The target is arsenate reductase from an Ignavibacteriales bacterium. The site is a strongly basic patch formed by a helix and its neighboring loops, and the binder is a 64-residue minibinder.

Target sequence: MKSLNKIKVYEKPTCTTCRKIAKAFSELGVDFEKINYYIDPFTKSKLKSLLIKMKMKPSELLRKNDEAFKKLKSQIEKLNENEILDLMIKNPDLVQRPIVEKGDKAILARPPERIKEII

Starting binder: GPNPLKFSEDDLKIMTPEQAAAFMKEFKKDAEADGEPDPKEEMREMMKKANPENAAVILEFILQ

Predicted starting complex, target first:
């Protein structure tokens, strides 16, 4: 029961925003689980589920200032959304973080104040 | 070199200086890509707290 309502944060440990929301949750006494998606990679079904909950298309979740995106930009411009999703599974550097999931809801915590929408 | 993707902030206390430097370098790279300010002070705080005996060496390597 409580694990189904537990907040999950999909993150990378070296992400400043990820650190900010973990600190905010700790200060608020919110119980949460960190999921490092470089160690426990997204499945296609999981990332698609998160995108649906966030009401976002794959293209809206791309990290456009990252070197991986810059190298793939011309290719990405020719892809449909499903193909972009496949590329994100293969290239976790393309995925914006942190993603915060609670039950049927999820948000991209950028800016970090958006956690107010889900706690 | 060391793979920073497999470490967390909690691992800083058991990292070698080379591992900690790789972790902190990745932290700085991520901040730049995400349009965040230089995390210099956050990195200094993390190293002094987690690995005080090696902090000066590592911070000199990665901050200036």
């Amino acid at each position: 029961m409580k694990s189904l309502n537990k907040i999950k944060v999909y993150e990378k440990p070296t992400c400043t925003t990820c650190r900010k929301i973990a600190k905010a949750f700790s200060e608020l006494g919110v119980d949460f689980e960190k999921i490092n998606y470089y160690i426990d990679p997204f499945t296609k079904s999981k990332l698609k589920s998160l995108l649906i909950k966030m009401k976002m298309k794959p293209s809206e979740l791309l990290r456009k200032n990252d070197e991986a995106f810059k190298k793939l930009k011309s290719q990405i411009e020719k892809l449909n959304e499903n193909e972009i999703l496949d590329l994100m599974i293969k290239n976790p550097d393309l995925v914006q973080r942190p993603i915060v999931e609670k039950g049927d809801k999820a948000i991209l915590a950028r800016p970090p104040e958006r956690i107010k929408e889900i706690i | 070199g060391p793979n920073p993707l497999k470490f967390s902030e909690d691992d800083l206390k058991i990292m070698t200086p080379e591992q900690a430097a790789a972790f902190m370098k990745e932290f700085k790279k991520d901040a730049e890509a995400d349009g965040e300010p230089d995390p210099k002070e956050e990195m200094r705080e993390m190293m002094k707290k987690a690995n005080p005996e090696n902090a000066a060496v590592i911070l000199e390597f990665i901050l200036q």

Target residues K12 to T17 run through the site, with R19, K20 and K23 on the helix and R63, R97 and R110 in nearby loops. The binder's first helix presents F23, F27 and three acids, E26, D30 and D34. Its N-terminal loop reaches target N36 and Y38, and its second helix meets target R19. All structures and effects on binding are computed, not measured. Swaps always refer to the binder, and each mutant is compared with the reference, the best design so far.

## Mutant 1

S8Y+F23K ranks lower than the starting design. Binder Y8 gains a hydrogen bond to the target's P13 backbone, but K23 gives up the ring's packing against target P13 and T14. The binder's loop also loses its hold on target N36 and Y38 and its salt bridge to R19, probably outweighing the gain.

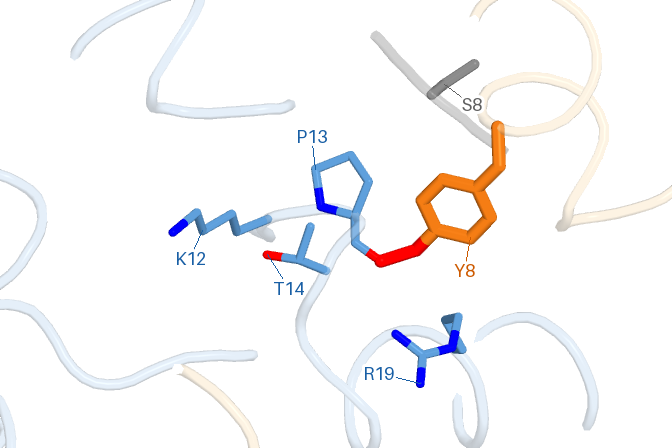
S8Y, with the old side chain in gray, the new in orange, and target K12, P13, T14 and R19 in blue. Each close-up shows one of several predicted models, with close polar atoms joined by dashes; the discussion ignores those that don't recur across predictions.

## Mutant 2

E26R+D30N is predicted to diminish binding sharply, and the binder cannot be placed reliably. The original acids pair with target K12, and D30 also with target R97, so reversing one charge and removing the other probably spoils the electrostatic match.

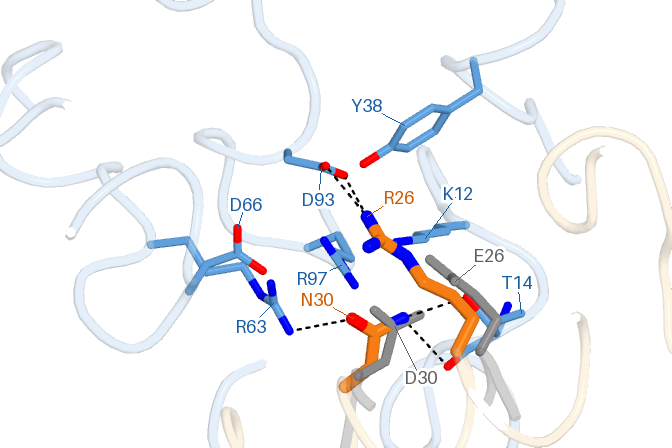
E26R+D30N near target K12, T14, R63 and R97.

## Mutant 3

F27H+D34E is computed to be unfavorable. Binder E34 keeps the salt bridges to target R63 and R110. The histidine finds target T16 and the T14 backbone but loses the phenylalanine's packing against T14 and R19, which may be the larger cost.

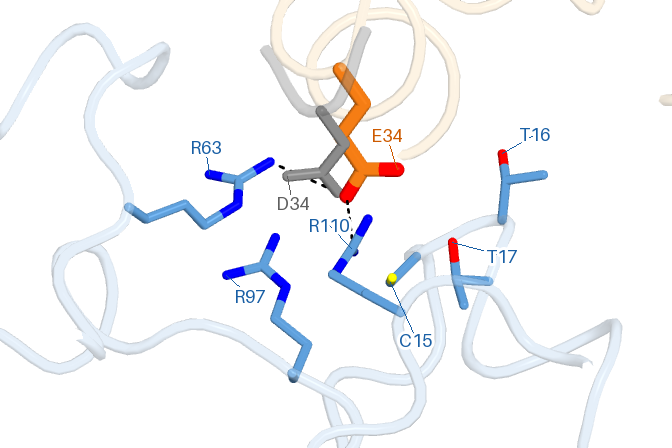
D34E among target T16, T17, R63 and R110.

## Mutant 4

L5T+F23Y+A33D is expected to help, and becomes the reference. Binder T5 preserves the leucine's contacts, while Y23 adds a hydrogen bond to the target's P13 backbone. Binder D33 pairs with target R63 and makes a backbone hydrogen bond with N65, though it sits near the target's acidic D66. Binder K6 and E45 also gain polar contacts, so no single swap can take the credit.

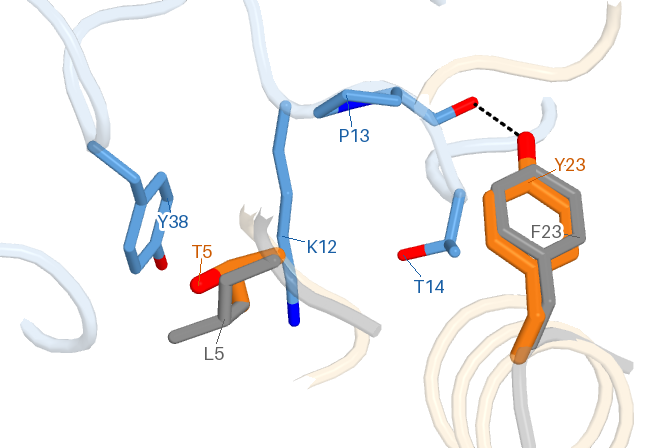
L5T+F23Y beside target K12, P13, T14 and Y38.

## Mutant 5

E9D+D33T ranks higher, and both swaps are carried forward. The shorter binder D9 still reaches target R19. Binder T33 retains the backbone bond with target N65, shedding both the R63 salt bridge and the like-charge approach to D66. Relief of that repulsion may contribute, as may new packing by binder K6, S8 and F27.

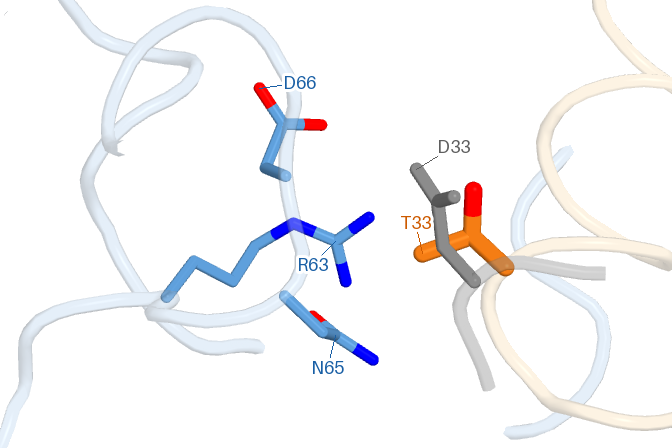
D33T next to target R63, N65 and D66.

## Mutant 6

F7Y+D9S+E36Q is expected to hurt considerably. Binder position 7 stays peripheral, but the other swaps remove salt bridges: S9 offers target R19 only a hydrogen bond, and Q36 merely grazes target K20. Neutral polar groups seem poor substitutes for these acids.

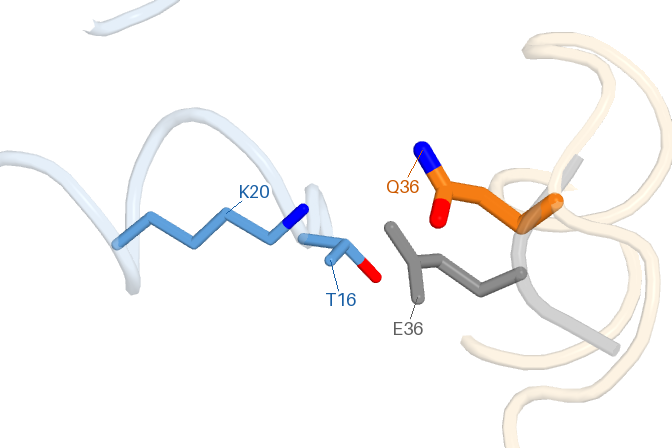
E36Q with target T16 and K20.

## Mutant 7

D9Q+D34N ranks far lower. Binder Q9 hardly reaches target R19, and binder N34 turns the salt bridge with target R110 into a hydrogen bond. Amides remain polar, so the missing charges are the likely cause.

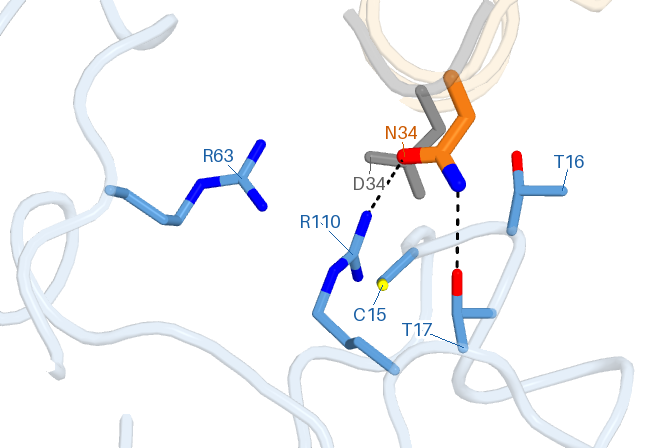
D34N near target T16, T17, R63 and R110.

## Mutant 8

With E26Q+M46F, the computed effect is strongly unfavorable. Binder F46 rests against target R19 as the methionine does. Binder Q26 still lies along target K12 and T14 but loses the K12 salt bridge, the clearest chemical change.

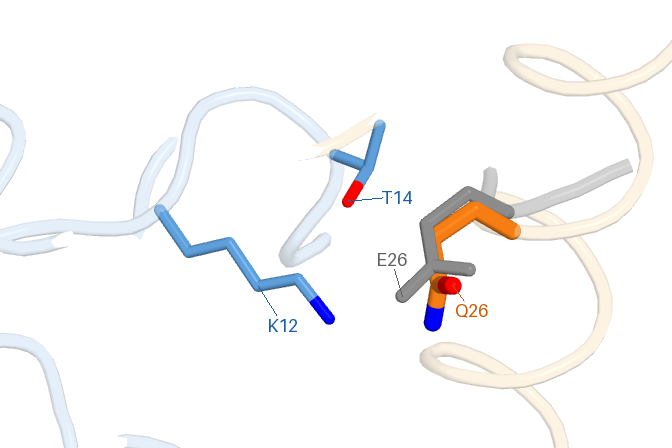
E26Q beside target K12 and T14.

## Mutant 9

T5Y+E26Q is predicted to diminish binding greatly. Binder Y5 keeps the threonine's contacts and adds target K12, while binder Q26 hydrogen-bonds to that lysine in place of the salt bridge. Binder K6 also lets go of target Y38. E26Q is shared with the previous mutant, which implicates the lost charge without isolating it.

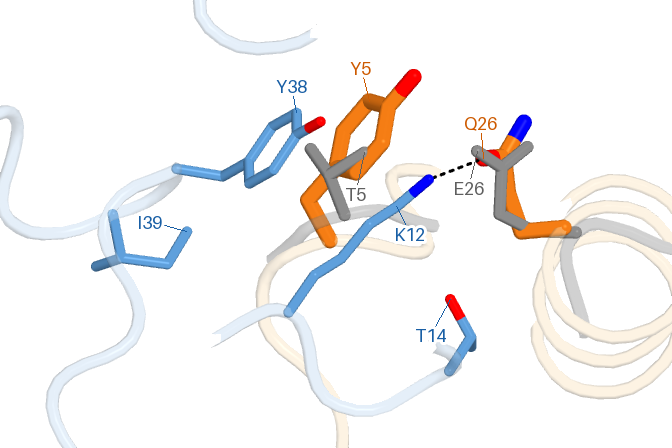
T5Y+E26Q with target K12, T14, Y38 and I39.

## Mutant 10

D30Q+D34Y ranks much lower, with no dependable model of the complex. In the reference, these aspartates pair with target K12, R97 and R110 and hydrogen-bond to T14, T16 and T17. Larger, neutral side chains probably cannot reproduce that network.

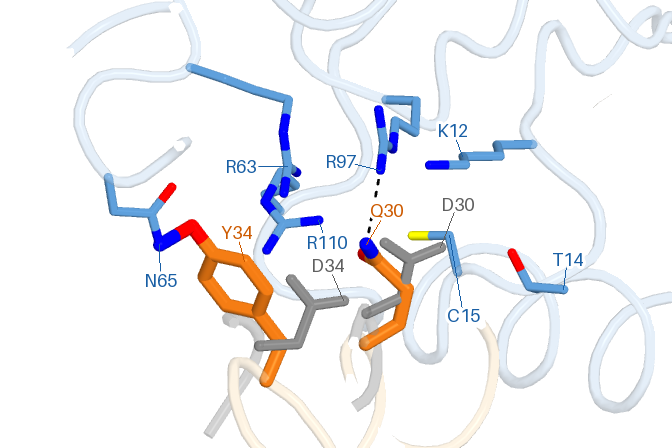
D30Q+D34Y among target K12, T14, R63, R97 and R110.

## Mutant 11

F7L+E26M+D34Y is expected to hurt badly, and the binder's placement becomes uncertain. Binder F7 makes little contact to begin with, so removing the acids facing target K12 and R110 is the likelier explanation.

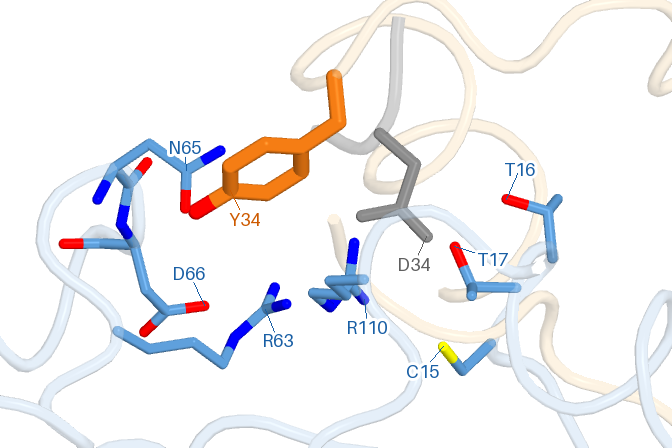
D34Y, overlaid on the reference pose, near target T16, T17, R63 and R110.

## Mutant 12

K6N+D34E ranks about level with the reference, which stays. Binder N6 loses the lysine's contacts with target Y38. Binder E34 drops the hydrogen bond to target T16 but keeps T17 and R110 and adds a salt bridge to R63. Either acid appears acceptable here, although the swaps could be offsetting each other.

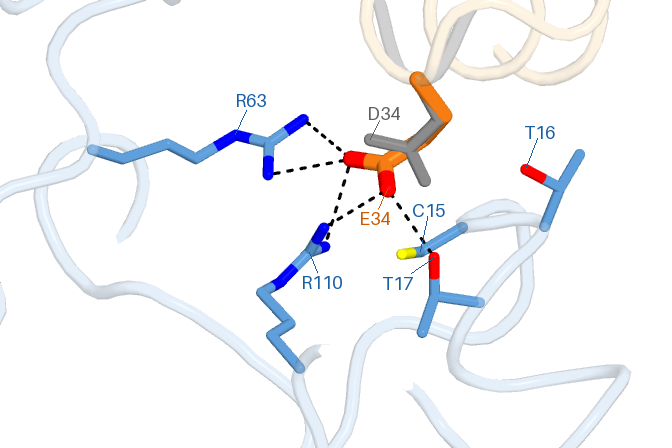
D34E beside target T16, T17, R63 and R110.

## Mutant 13

S8W+E42Y+M46W is computed to be unfavorable. Binder W8 spreads from target P13 onto E11, R19, K34 and N36, and binder Y42 trades a salt bridge for broader packing. However, binder W46 largely leaves target R19, and binder K6 loses target Y38. The added bulk may displace useful contacts.

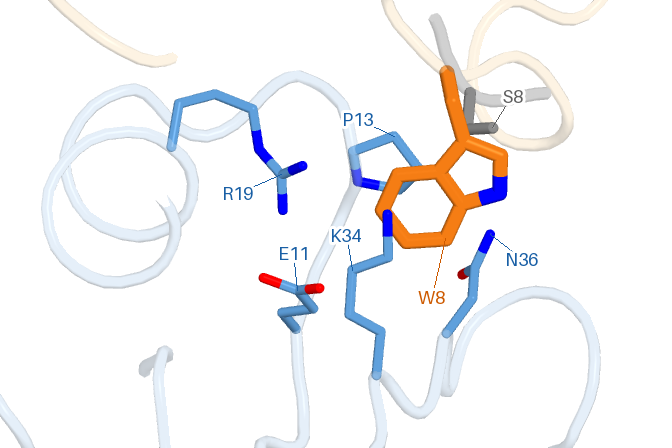
S8W against target E11, P13, R19, K34 and N36.

## Mutant 14

E26T+F27N+M46K is predicted to diminish binding severely, and no convincing bound arrangement emerges. The swaps remove an acid from target K12 and a ring from target T14, and put a positive charge where the methionine meets target R19. Any of these could contribute.

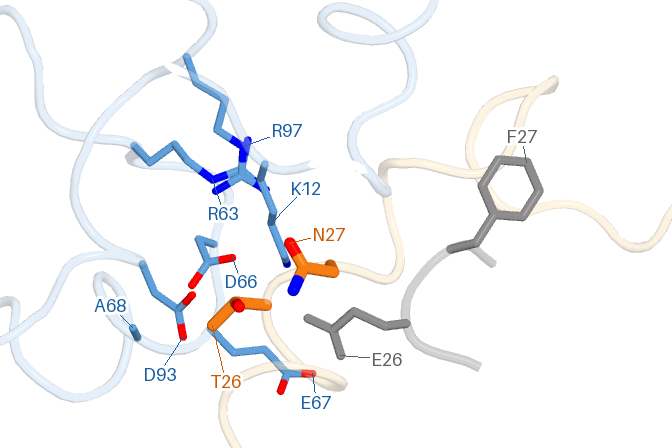
E26T+F27N, superimposed on the reference pose, with target K12, R63, D66 and R97.

## Mutant 15

D9W+Y23S+D30W ranks far lower, leaving no trustworthy contacts to inspect. In the reference, binder D30 nestles among target K12, T14, C15 and R97, where tryptophan is probably too large as well as uncharged. Binder D9's charge and Y23's ring disappear too.

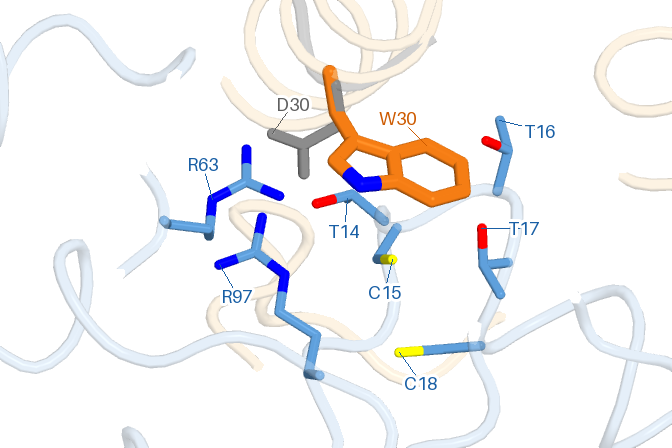
D30W, laid onto the reference pose, among target T14, C15, R63 and R97.

## Mutant 16

For K6L+Y23D, the computed result is highly unfavorable. Binder L6 finds no lasting partner in place of target Y38 and I39, and binder D23 only brushes target T14. The binder shifts, and its T5 and S8 lose their contacts, suggesting that the lysine, the ring or both help seat it.

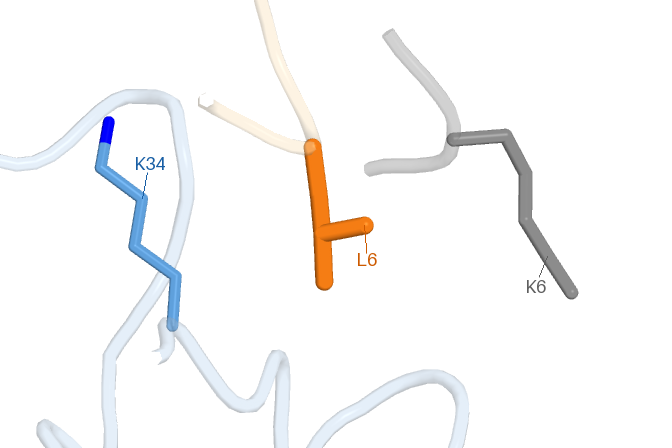
K6L and target K34, with the old binder overlaid on the new pose.

## Mutant 17

E42M+M47K is predicted to boost binding and becomes the reference. Binder M42 exchanges the salt bridge with target R19 for packing against T16 and K20, whose methyl and methylene groups may suit a flexible nonpolar chain. Binder D9 still pairs with that arginine. Position 47 has no persistent target contact before or after, so contacts cannot explain any part it plays.

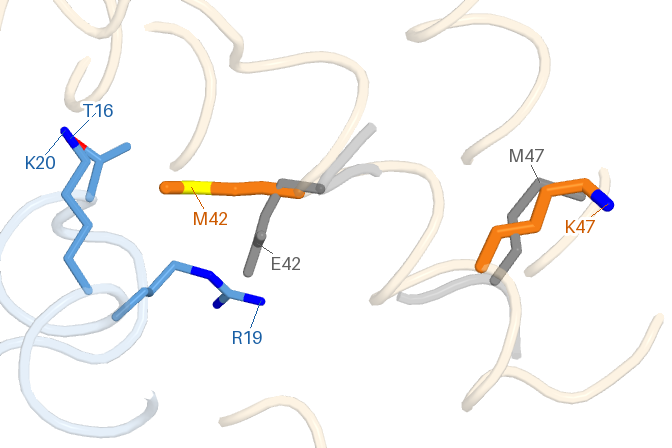
E42M+M47K with target T16, R19 and K20.

## Mutant 18

K6Q+A31H+M42Q is expected to hurt. Binder Q6 keeps the bond to the target's Y38 backbone but not the packing, and binder Q42 turns from target T16 and K20 toward R19. Binder H31 settles against target T16 while binder F27 and D34 lose it, possibly through crowding.

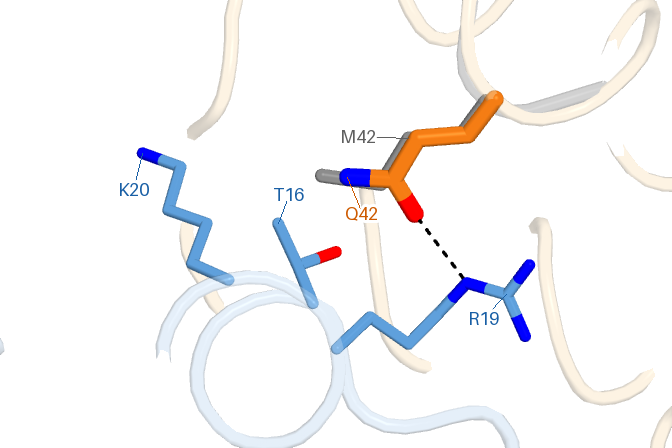
M42Q near target T16, R19 and K20.

## What this target wants

The best design is mutant 17, which ranks far higher than the start and carries L5T+E9D+F23Y+A33T+E42M+M47K.

Final binder: GPNPTKFSDDDLKIMTPEQAAAYMKEFKKDAETDGEPDPKEMMREMKKKANPENAAVILEFILQ

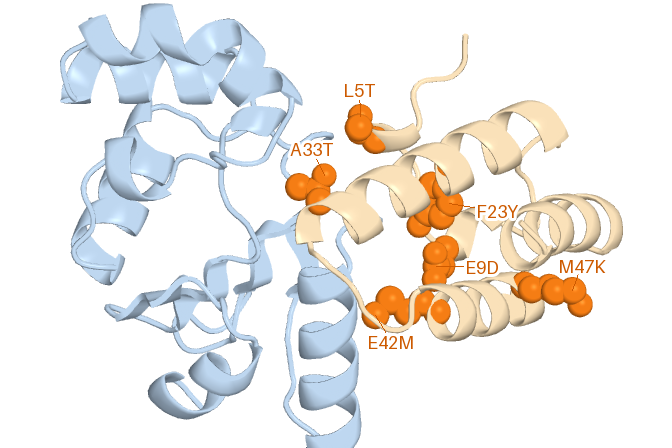
The final complex, with the target in pale blue, the binder in pale orange, and side chains changed from the start as orange spheres.

Above all, the predictions favor a row of acids on the binder's first helix: E26 for target K12, D30 for target K12 and R97, and aspartate or perhaps glutamate at 34 for target R63 and R110. Every mutant lacking one of these charges ranks far lower, though none changes just one residue. In the confidently modelled final interface, binder D9, E36 and E45 extend the pattern to target R19, K20 and K23, respectively.

Around these charges, the predictions favor aromatic rings at binder positions 23 and 27 over target T14, and methionines at 42 and 46 along the target helix. They also favor neutral threonine at binder 33, near target D66, and a loop whose T5 and K6 hold target N36 and Y38. They argue against replacing the central acids, even with amides, against charged or small polar residues in place of the rings, and against added bulk that gains contacts while displacing existing ones.